The site on this Methanobrevibacter protein adenylyltransferase poses a mixed chemical problem: nonpolar side chains lie among many acidic ones, and a nanobody has to cover the former without stranding charges away from water. All structures and binding outcomes here are computed, not measured.

Target sequence: MSSNSNEILKYVLSNENQDLSIRNIAHQLNKDYKNIYNLIKKLSKENIIKIEKIGNSNIIKPLKNPNPYFFQAEYSRREDILKNSKIKNIFNLLSKFYFPRIVLLFGSYGKNIYNKHSDIDLMIISEEKYHENIDRKIKILPYDIHPVFLDFEEFKQSATKKEFNVVNEAIKQNIILNGIEDYYQLIKNIDK

Starting nanobody: QVQLQESGGGLVQAGGSLRLSCTYSGQISDVLAFGWFRQAPGKERETVATIKRKSGFTQYADAVKGRFTISRDNAKDTVYLEMNSLKPEDTAVYYCASGLTASNPRYYDNWGQGTQVTVSS

Structure prediction before any mutation:
Amino acid sequence: MSSNSNEILKYVLSNENQDLSIRNIAHQLNKDYKNIYNLIKKLSKENIIKIEKIGNSNIIKPLKNPNPYFFQAEYSRREDILKNSKIKNIFNLLSKFYFPRIVLLFGSYGKNIYNKHSDIDLMIISEEKYHENIDRKIKILPYDIHPVFLDFEEFKQSATKKEFNVVNEAIKQNIILNGIEDYYQLIKNIDK
Amino acid sequence: QVQLQESGGGLVQAGGSLRLSCTYSGQISDVLAFGWFRQAPGKERETVATIKRKSGFTQYADAVKGRFTISRDNAKDTVYLEMNSLKPEDTAVYYCASGLTASNPRYYDNWGQGTQVTVSS
């Protein structure tokens, strides 16, 4: 995947809460409209995004299928938030675990609207037997961290509810700290 | 939708004990955790203790560790808070709630009406 294609996907994944046109993307990335248009058409042909006409606008939506294009974009999004020293320290602490887990930043950090006073909201998805140990490690850090613990079945059950809930919020706007590929597999099966 | 009803509050002297009860009913299949929370006048609601519905995993606020015990009786559809060595600082309205496996009250979406606990010196 080209550097420009990764930049497009990174931006699209960071802004899923709003309708994005090709013009919006080109403007925000400070890139030539024609170049962005050509890249968007290529990504559409590769089944990475879809172009949906709403009114007079062509709106870009990520398909979010398990695909190296999305994984690379998610790694880039993670690298950006790891420039924040609090998040870097949390990431380093959690990286010492050896078991499968998915860790999502959500809330103000997931929406990229946080400030120095913002709480750190984490959704931690793993086998239940690991939750106490993770919680104990997180509590060592001098940050205002608010973890939500789920196992994989509990996450899927909450995610399939039509009613608004914290899991549905976290799915809509997050940054994935751990388990990027596993997360994409998990959300692929939500509709089942 | 989950309904929660607290009972067992009252007036007690410092050093005394109380047991709070919270009976629950309704659709608990979506409930991952129950918790006890408290709110003193002019203060924010704070976490006291939480218990995960299926596993029984518990968490406690530092201020109550070693003095309070949360437990659950599935046969009676009841969550308990055993409060020992009570202090005047424990005076508050105590609320039972249900929600996700978390300590923060923001992740609890069903709340009881509360029961007053008053600890006299």
């Amino acid at each position: 995947m080209s550097s420009n294609s990764n930049e497009i996907l990174k931006y699209v994944l960071s802004n899923e809460n709003q309708d994005l046109s090709i013009r919006n993307i080109a403007h925000q990335l400070n890139k030539d409209y024609k170049n962005i248009y050509n890249l968007i058409k290529k990504l559409s042909k590769e089944n990475i995004i879809k172009i949906e006409k709403i009114g007079n606008s062509n709106i870009i939506k990520p398909l979010k299928n398990p695909n190296p294009y999305f994984f690379q974009a998610e790694y880039s999004r993670r690298e950006d938030i790891l420039k924040n020293s609090k998040i870097k320290n949390i990431f380093n602490l959690l990286s010492k675990f050896y078991f499968p887990r998915i860790v999502l930043l959500f809330g103000s950090y997931g929406k990229n609207i946080y400030n120095k006073h913002s709480d750190i909201d984490l959704m931690i998805i793993s086998e239940e037997k690991y939750h106490e140990n993770i919680d104990r490690k997180i509590k060592i850090l001098p940050y205002d961290i608010h973890p939500v613990f789920l196992d994989f079945e509990e996450f899927k059950q909450s995610a399939t509810k039509k009613e608004f809930n914290v899991v549905n919020e976290a799915i809509k706007q997050n940054i994935i700290l751990n388990g990027i590929e596993d997360y994409y597999q998990l959300i692929k099966n939500i509709d089942k | 939708q989950v309904q929660l009803q607290e009972s067992g509050g009252g007036l007690v002297q410092a050093g005394g004990s109380l047991r709070l009860s919270c009976t629950y009913s309704g659709q608990i299949s979506d409930v991952l955790a129950f918790g006890w929370f408290r709110q003193a006048p002019g203060k924010e609601r704070e976490t006291v203790a939480t218990i995960k519905r299926k596993s029984g995993f518990t968490q406690y606020a530092d201020a109550v560790k070693g003095r309070f015990t949360i437990s659950r009786d599935n046969a009676k559809d009841t969550v308990y808070l055993e409060m020992n060595s009570l202090k005047p600082e424990d005076t508050a309205v105590y609320y039972c709630a249900s929600g996700l496996t978390a300590s923060n009250p923001r992740y609890y979406d069903n709340w009881g009406q509360g029961t007053q606990v008053t600890v006299s010196s």

Numbering runs sequentially along each chain, without an antibody scheme. Every substitution is in the nanobody, and each step is compared with the parent, the best design so far.

## Step 1: S55D, Y107K

S55D with Y107K presumably makes the binder far inferior to the parent. The parent's Ser55 (CDR2) hydrogen-bonds to target Glu128, while its Tyr107 (CDR3) rests on target Phe106, Val148 and Val166 and hydrogen-bonds to Asp121. The variant cannot be placed reliably. Acid facing acid, or charge on a nonpolar patch, could be responsible.

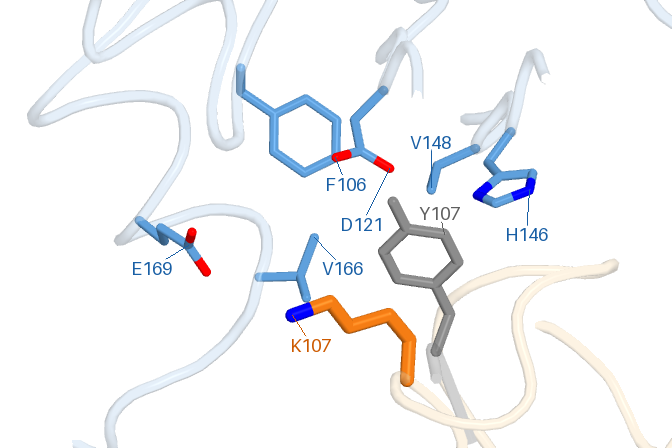
Y107K overlaid on the parent's pose near target Phe106, Val148 and Val166, with the old side chain gray, the new orange and target residues blue. Each close-up shows one of several predicted models, with close polar atoms joined by dashes; the text goes by what most predictions agree on, which may be fewer bonds.

## Step 2: T101G

T101G leaves a weaker predicted binder. Thr101 (CDR3) lies against target Phe149 and pairs with it backbone to backbone; glycine keeps neither contact, perhaps because the loop loosens. The binder's Lys52 also leaves target Glu128 and finds the Phe149 backbone.

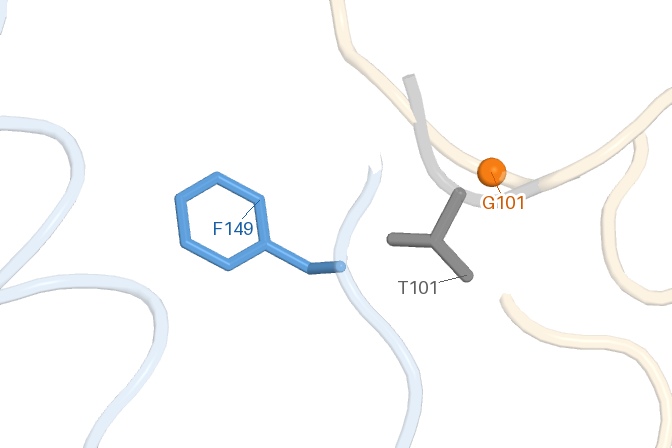
T101G beside target Phe149.

## Step 3: S29N, Y107R

Predicted target engagement falls sharply with S29N and Y107R. No dependable pose emerges. Ser29 (CDR1) only grazes target Gln157, so replacing the well-packed Tyr107 with a cation is the likelier cause.

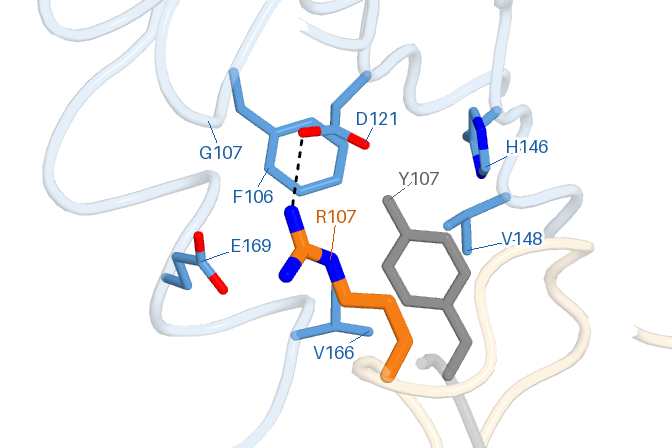
Y107R near target Phe106, Asp121, Val148 and Val166.

## Step 4: F57Y, L100I, R106F

F57Y, L100I and R106F presumably make the binder inferior. Position 57 (CDR2) moves from target Glu132 to Glu128. In CDR3, Ile100 keeps target Val166 but loses Val148, and phenylalanine cannot replace Arg106's salt bridges to target Asp119 and Asp121. The binder's Thr101 and Asn104 also lose contacts, suggesting a poorly seated loop.

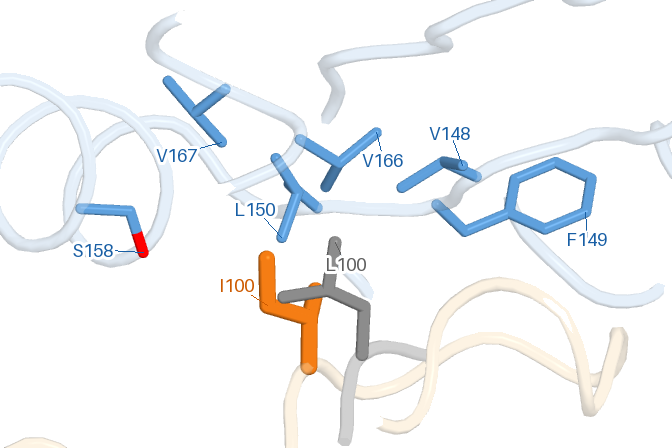
L100I near target Val148 and Val166.

## Step 5: F57L, T101N, Y107I

F57L, T101N and Y107I leave a much weaker predicted binder. All three positions touch the target in the parent, and without a credible new pose their effects cannot be separated. Nonpolar character at 107 does not by itself rescue this combination.

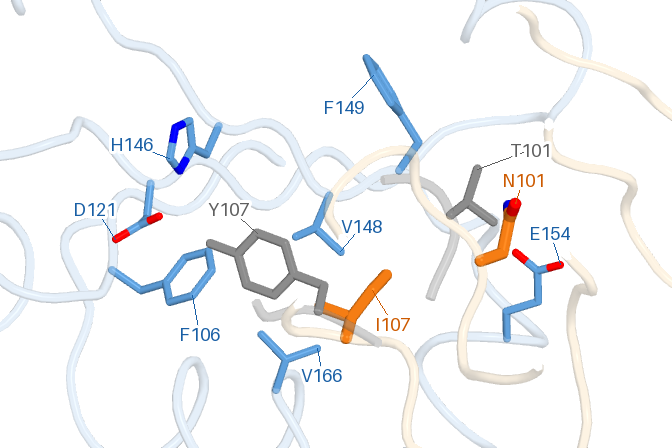
Y107I and T101N near target Phe106, Val148, Phe149 and Val166.

## Step 6: L32I, L100Y, N104K

Predicted engagement improves with L32I, L100Y and N104K, and this becomes the parent. The pose shifts. Ile32 (CDR1) adds target Leu150 to its Glu154 contact. Tyr100 trades target Val148 for Leu150, Ser158 and Asn165, keeps Val166, and hydrogen-bonds to Ser158.

Lys104 still lies against target His146, exchanging asparagine's hydrogen bond for salt bridges to Asp119 and Asp121, while the binder's Arg106 releases Asp119. Broader packing and charge pairing plausibly both contribute.

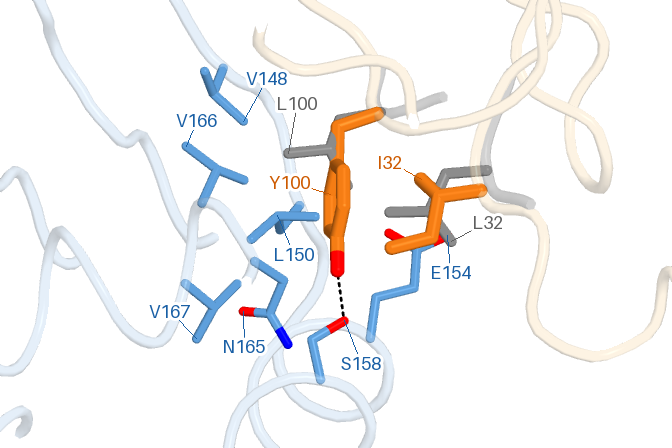
L100Y and L32I near target Leu150, Glu154, Ser158 and Val166.

## Step 7: S29D, S55D, R106Q

S29D, S55D and R106Q presumably put the binder on par with the parent, which is retained. Asp29 remains peripheral, Asp55 sits beside the like charge of target Glu128, and Gln106 gives up the bridge to target Asp121. New packing of the binder's Phe57 on target Asp135 and Phe149 may compensate. This tolerance of Asp55 casts suspicion on Lys107 in step 1, although the parents differ.

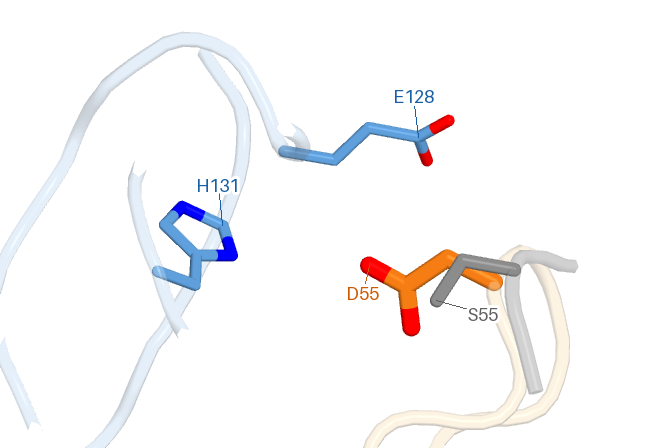
S55D beside target Glu128 and His131.

## Step 8: S103H, Y107N

S103H with Y107N leaves a weaker predicted binder. His103 (CDR3) leans on target His146, where serine made a hydrogen bond. Asn107 only brushes target Val166, probably being too short and polar to cover the patch as tyrosine does.

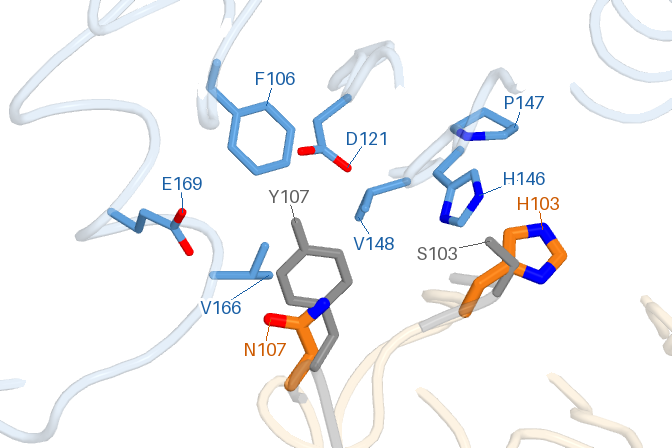
Y107N and S103H near target Phe106, His146, Val148 and Val166.

## Step 9: S55Q

S55Q reduces predicted engagement. Glutamine still touches target Glu128 but loses serine's hydrogen bond, and the binder's Lys54 stops packing against target Glu154. The longer side chain may disturb CDR2.

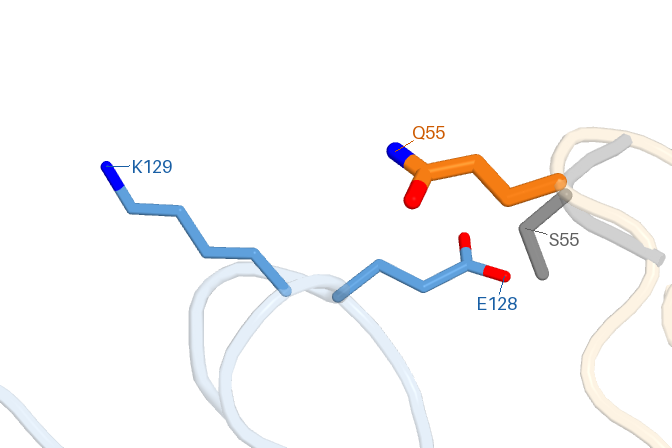
S55Q beside target Glu128 and Lys129.

## Step 10: Y107F

Y107F presumably matches the parent, which stays. The ring still covers target Phe106, Val148 and Val166, but has no hydroxyl for Asp121. Nearby contacts rearrange, with the binder's Arg106 taking over target Asp119 from Lys104. Packing appears to matter more at 107 than the hydrogen bond.

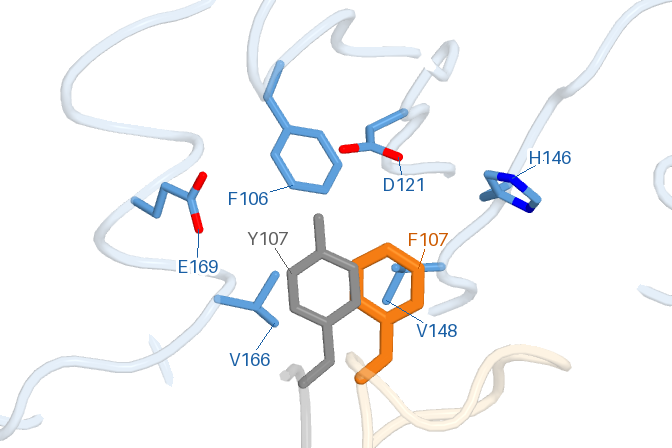
Y107F near target Phe106, Asp121, Val148 and Val166.

## Step 11: T101G, S103M

T101G with S103M leaves a stronger predicted binder, which becomes the parent. Gly101 loses the backbone bond to target Phe149, and Met103 loses serine's bond to target His146. Meanwhile, the binder's Tyr100 reaches target Val167, and its Lys65 is no longer close to the like-charged target Lys139. These contacts hardly explain the gain. T101G alone fared worse in step 2, so the new pose or the methionine may matter.

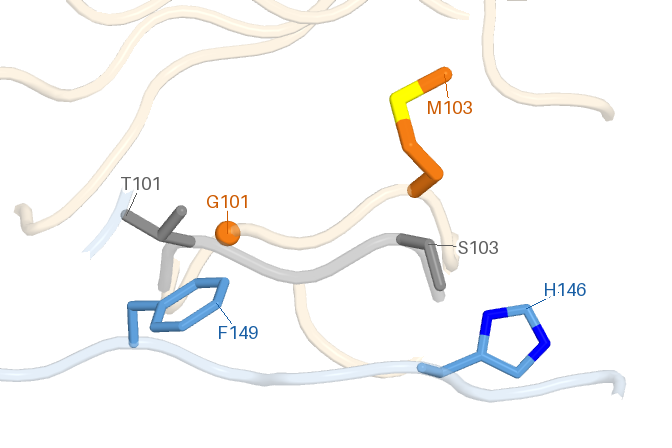
T101G and S103M near target His146 and Phe149.

## Step 12: Y107M

Y107M improves predicted engagement and is carried forward. Methionine keeps target Phe106, Val148 and Val166 covered and packs against Asp121 instead of hydrogen-bonding to it. Its flexible, nonpolar chain may fit this surface more closely than a rigid ring.

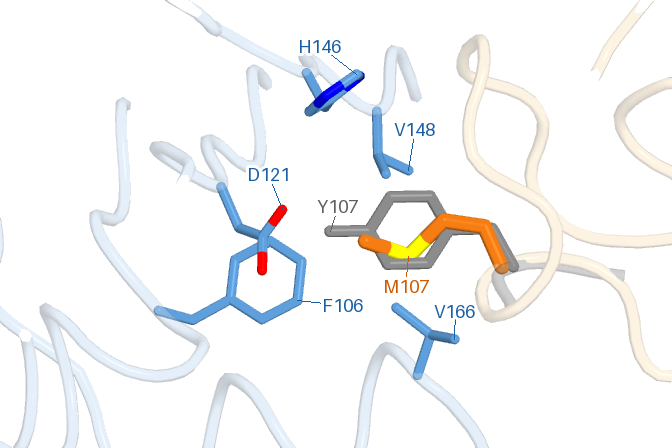
Y107M near target Phe106, Asp121, Val148 and Val166.

## Step 13: Q59K, K104H

Q59K with K104H presumably makes the binder inferior. Lys59 (CDR2) turns a hydrogen bond with target Asp135 into a salt bridge. His104 stays against target His146 but, shorter than lysine and mostly neutral, bridges neither Asp119 nor Asp121. That loss probably outweighs the new pair.

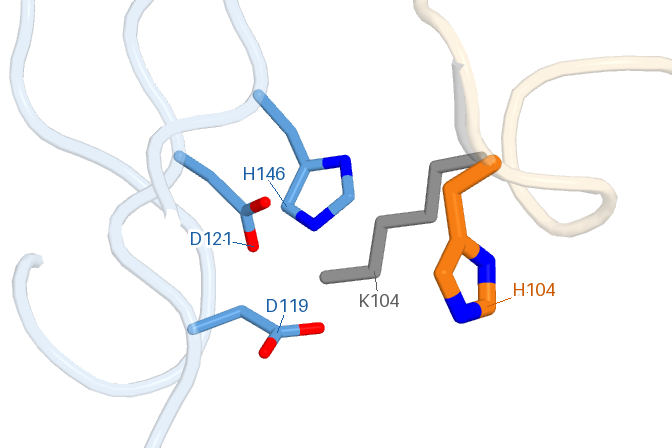
K104H near target Asp119, Asp121 and His146.

## Step 14: Q59H, Y100W, K104Q

Q59H, Y100W and K104Q leave a weaker predicted binder. His59 preserves the bond to target Asp135. Trp100 adds target Leu150 but loses the bond to Ser158, and Gln104 bonds to target His146 while abandoning both aspartates. Extra ring surface seemingly cannot offset the lost polar contacts.

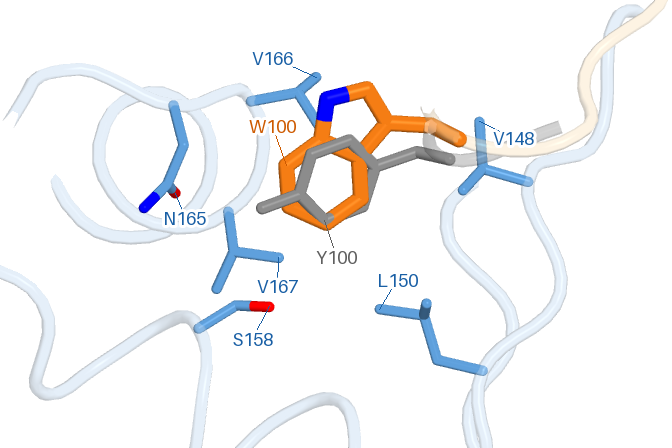
Y100W near target Leu150, Ser158, Asn165 and Val166.

## Step 15: I32L

I32L lowers predicted engagement. Both isomers touch target Leu150 and Glu154, but the binder's Lys52 and Lys54 lose salt bridges to target Glu128 and Asp151, respectively. Branching next to the backbone at 32 may help position neighboring CDR2.

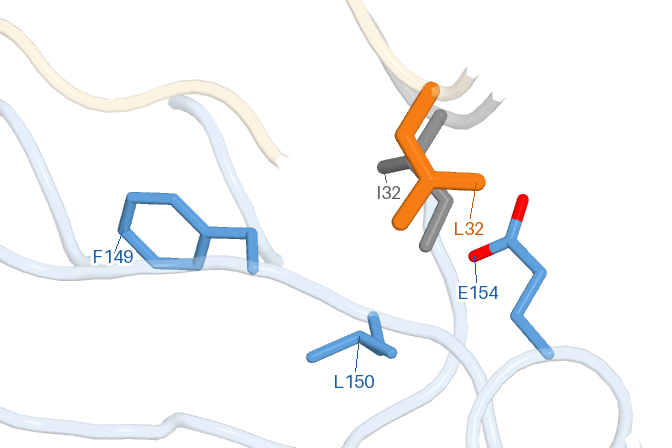
I32L beside target Leu150 and Glu154.

## Step 16: Y100I, K104N

Y100I with K104N presumably makes the binder far inferior. Ile100 retains only target Val166 and cannot hydrogen-bond to Ser158. Asn104 bonds to target His146 but drops both salt bridges, and the binder's Lys54 leaves target Asp151 and Glu154. Weakening two CDR3 anchors together probably explains the large drop.

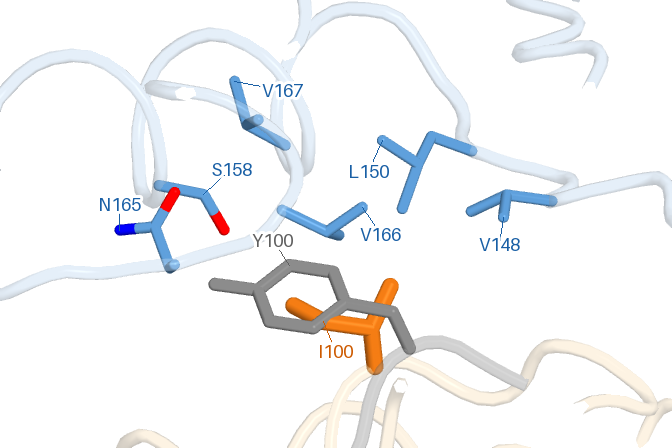
Y100I near target Ser158, Asn165, Val166 and Val167.

## Step 17: I32V, S55G

I32V with S55G leaves a stronger predicted binder, which replaces the parent. Val32 keeps target Leu150 and Glu154, and still branches next to the backbone. Gly55 gives up the hydrogen bond to target Glu128, and the binder's Lys52 and Lys54 lose bridges to target Glu128 and Glu154, respectively. The contacts do not explain the gain, though smaller side chains might let the loops settle.

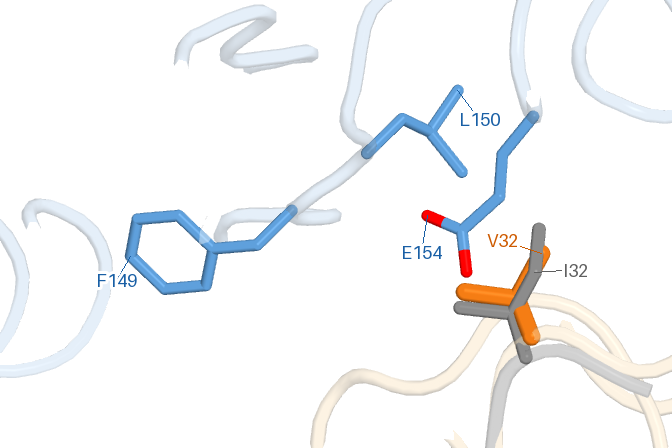
I32V near target Phe149, Leu150 and Glu154.

## What the predictions favor

The step 17 design is the best overall, with a confidently modelled interface and far better predicted binding than the start. It carries L32V, S55G, L100Y, T101G, S103M, N104K and Y107M.

Final nanobody: QVQLQESGGGLVQAGGSLRLSCTYSGQISDVVAFGWFRQAPGKERETVATIKRKGGFTQYADAVKGRFTISRDNAKDTVYLEMNSLKPEDTAVYYCASGYGAMKPRMYDNWGQGTQVTVSS

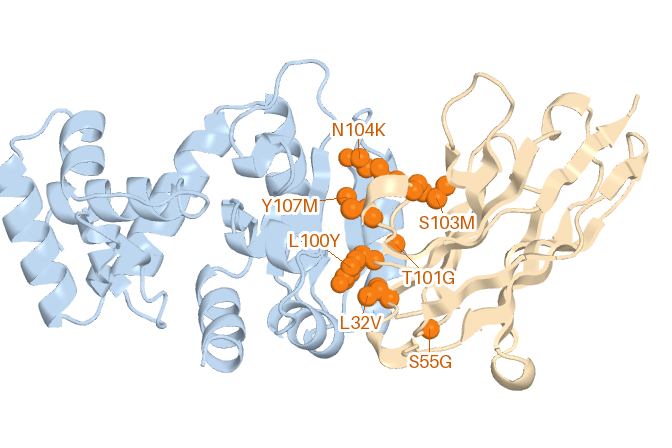
The final complex, target pale blue and binder pale orange, with side chains that differ from the start as orange spheres.

The predictions favor an interface led by CDR3. Binder position 107 suits methionine, or next an aromatic ring, over target Phe106, Val148 and Val166. Position 100 suits tyrosine, which spans target Asn165, Val166 and Val167 and bonds to Ser158. Position 104 suits lysine, reaching target Asp119 and Asp121, though the evidence at 100 and 104 comes from combined substitutions.

Around this core, valine or isoleucine at 32 covers target Leu150 and Glu154, and Phe57 rests on target Glu132, Asp135 and Phe149. The binder's Lys52, Lys54 and Arg106 pair with target acids, and its Asp30 with target Lys161.

The predictions disfavor leucine at 32 and glutamine at 55. Variants with lysine, arginine, asparagine or isoleucine at 107, isoleucine or tryptophan at 100, or a neutral replacement for Lys104 also fare worse, always alongside other changes. Glycine at 101 depends on its context, so it should not be adopted in isolation.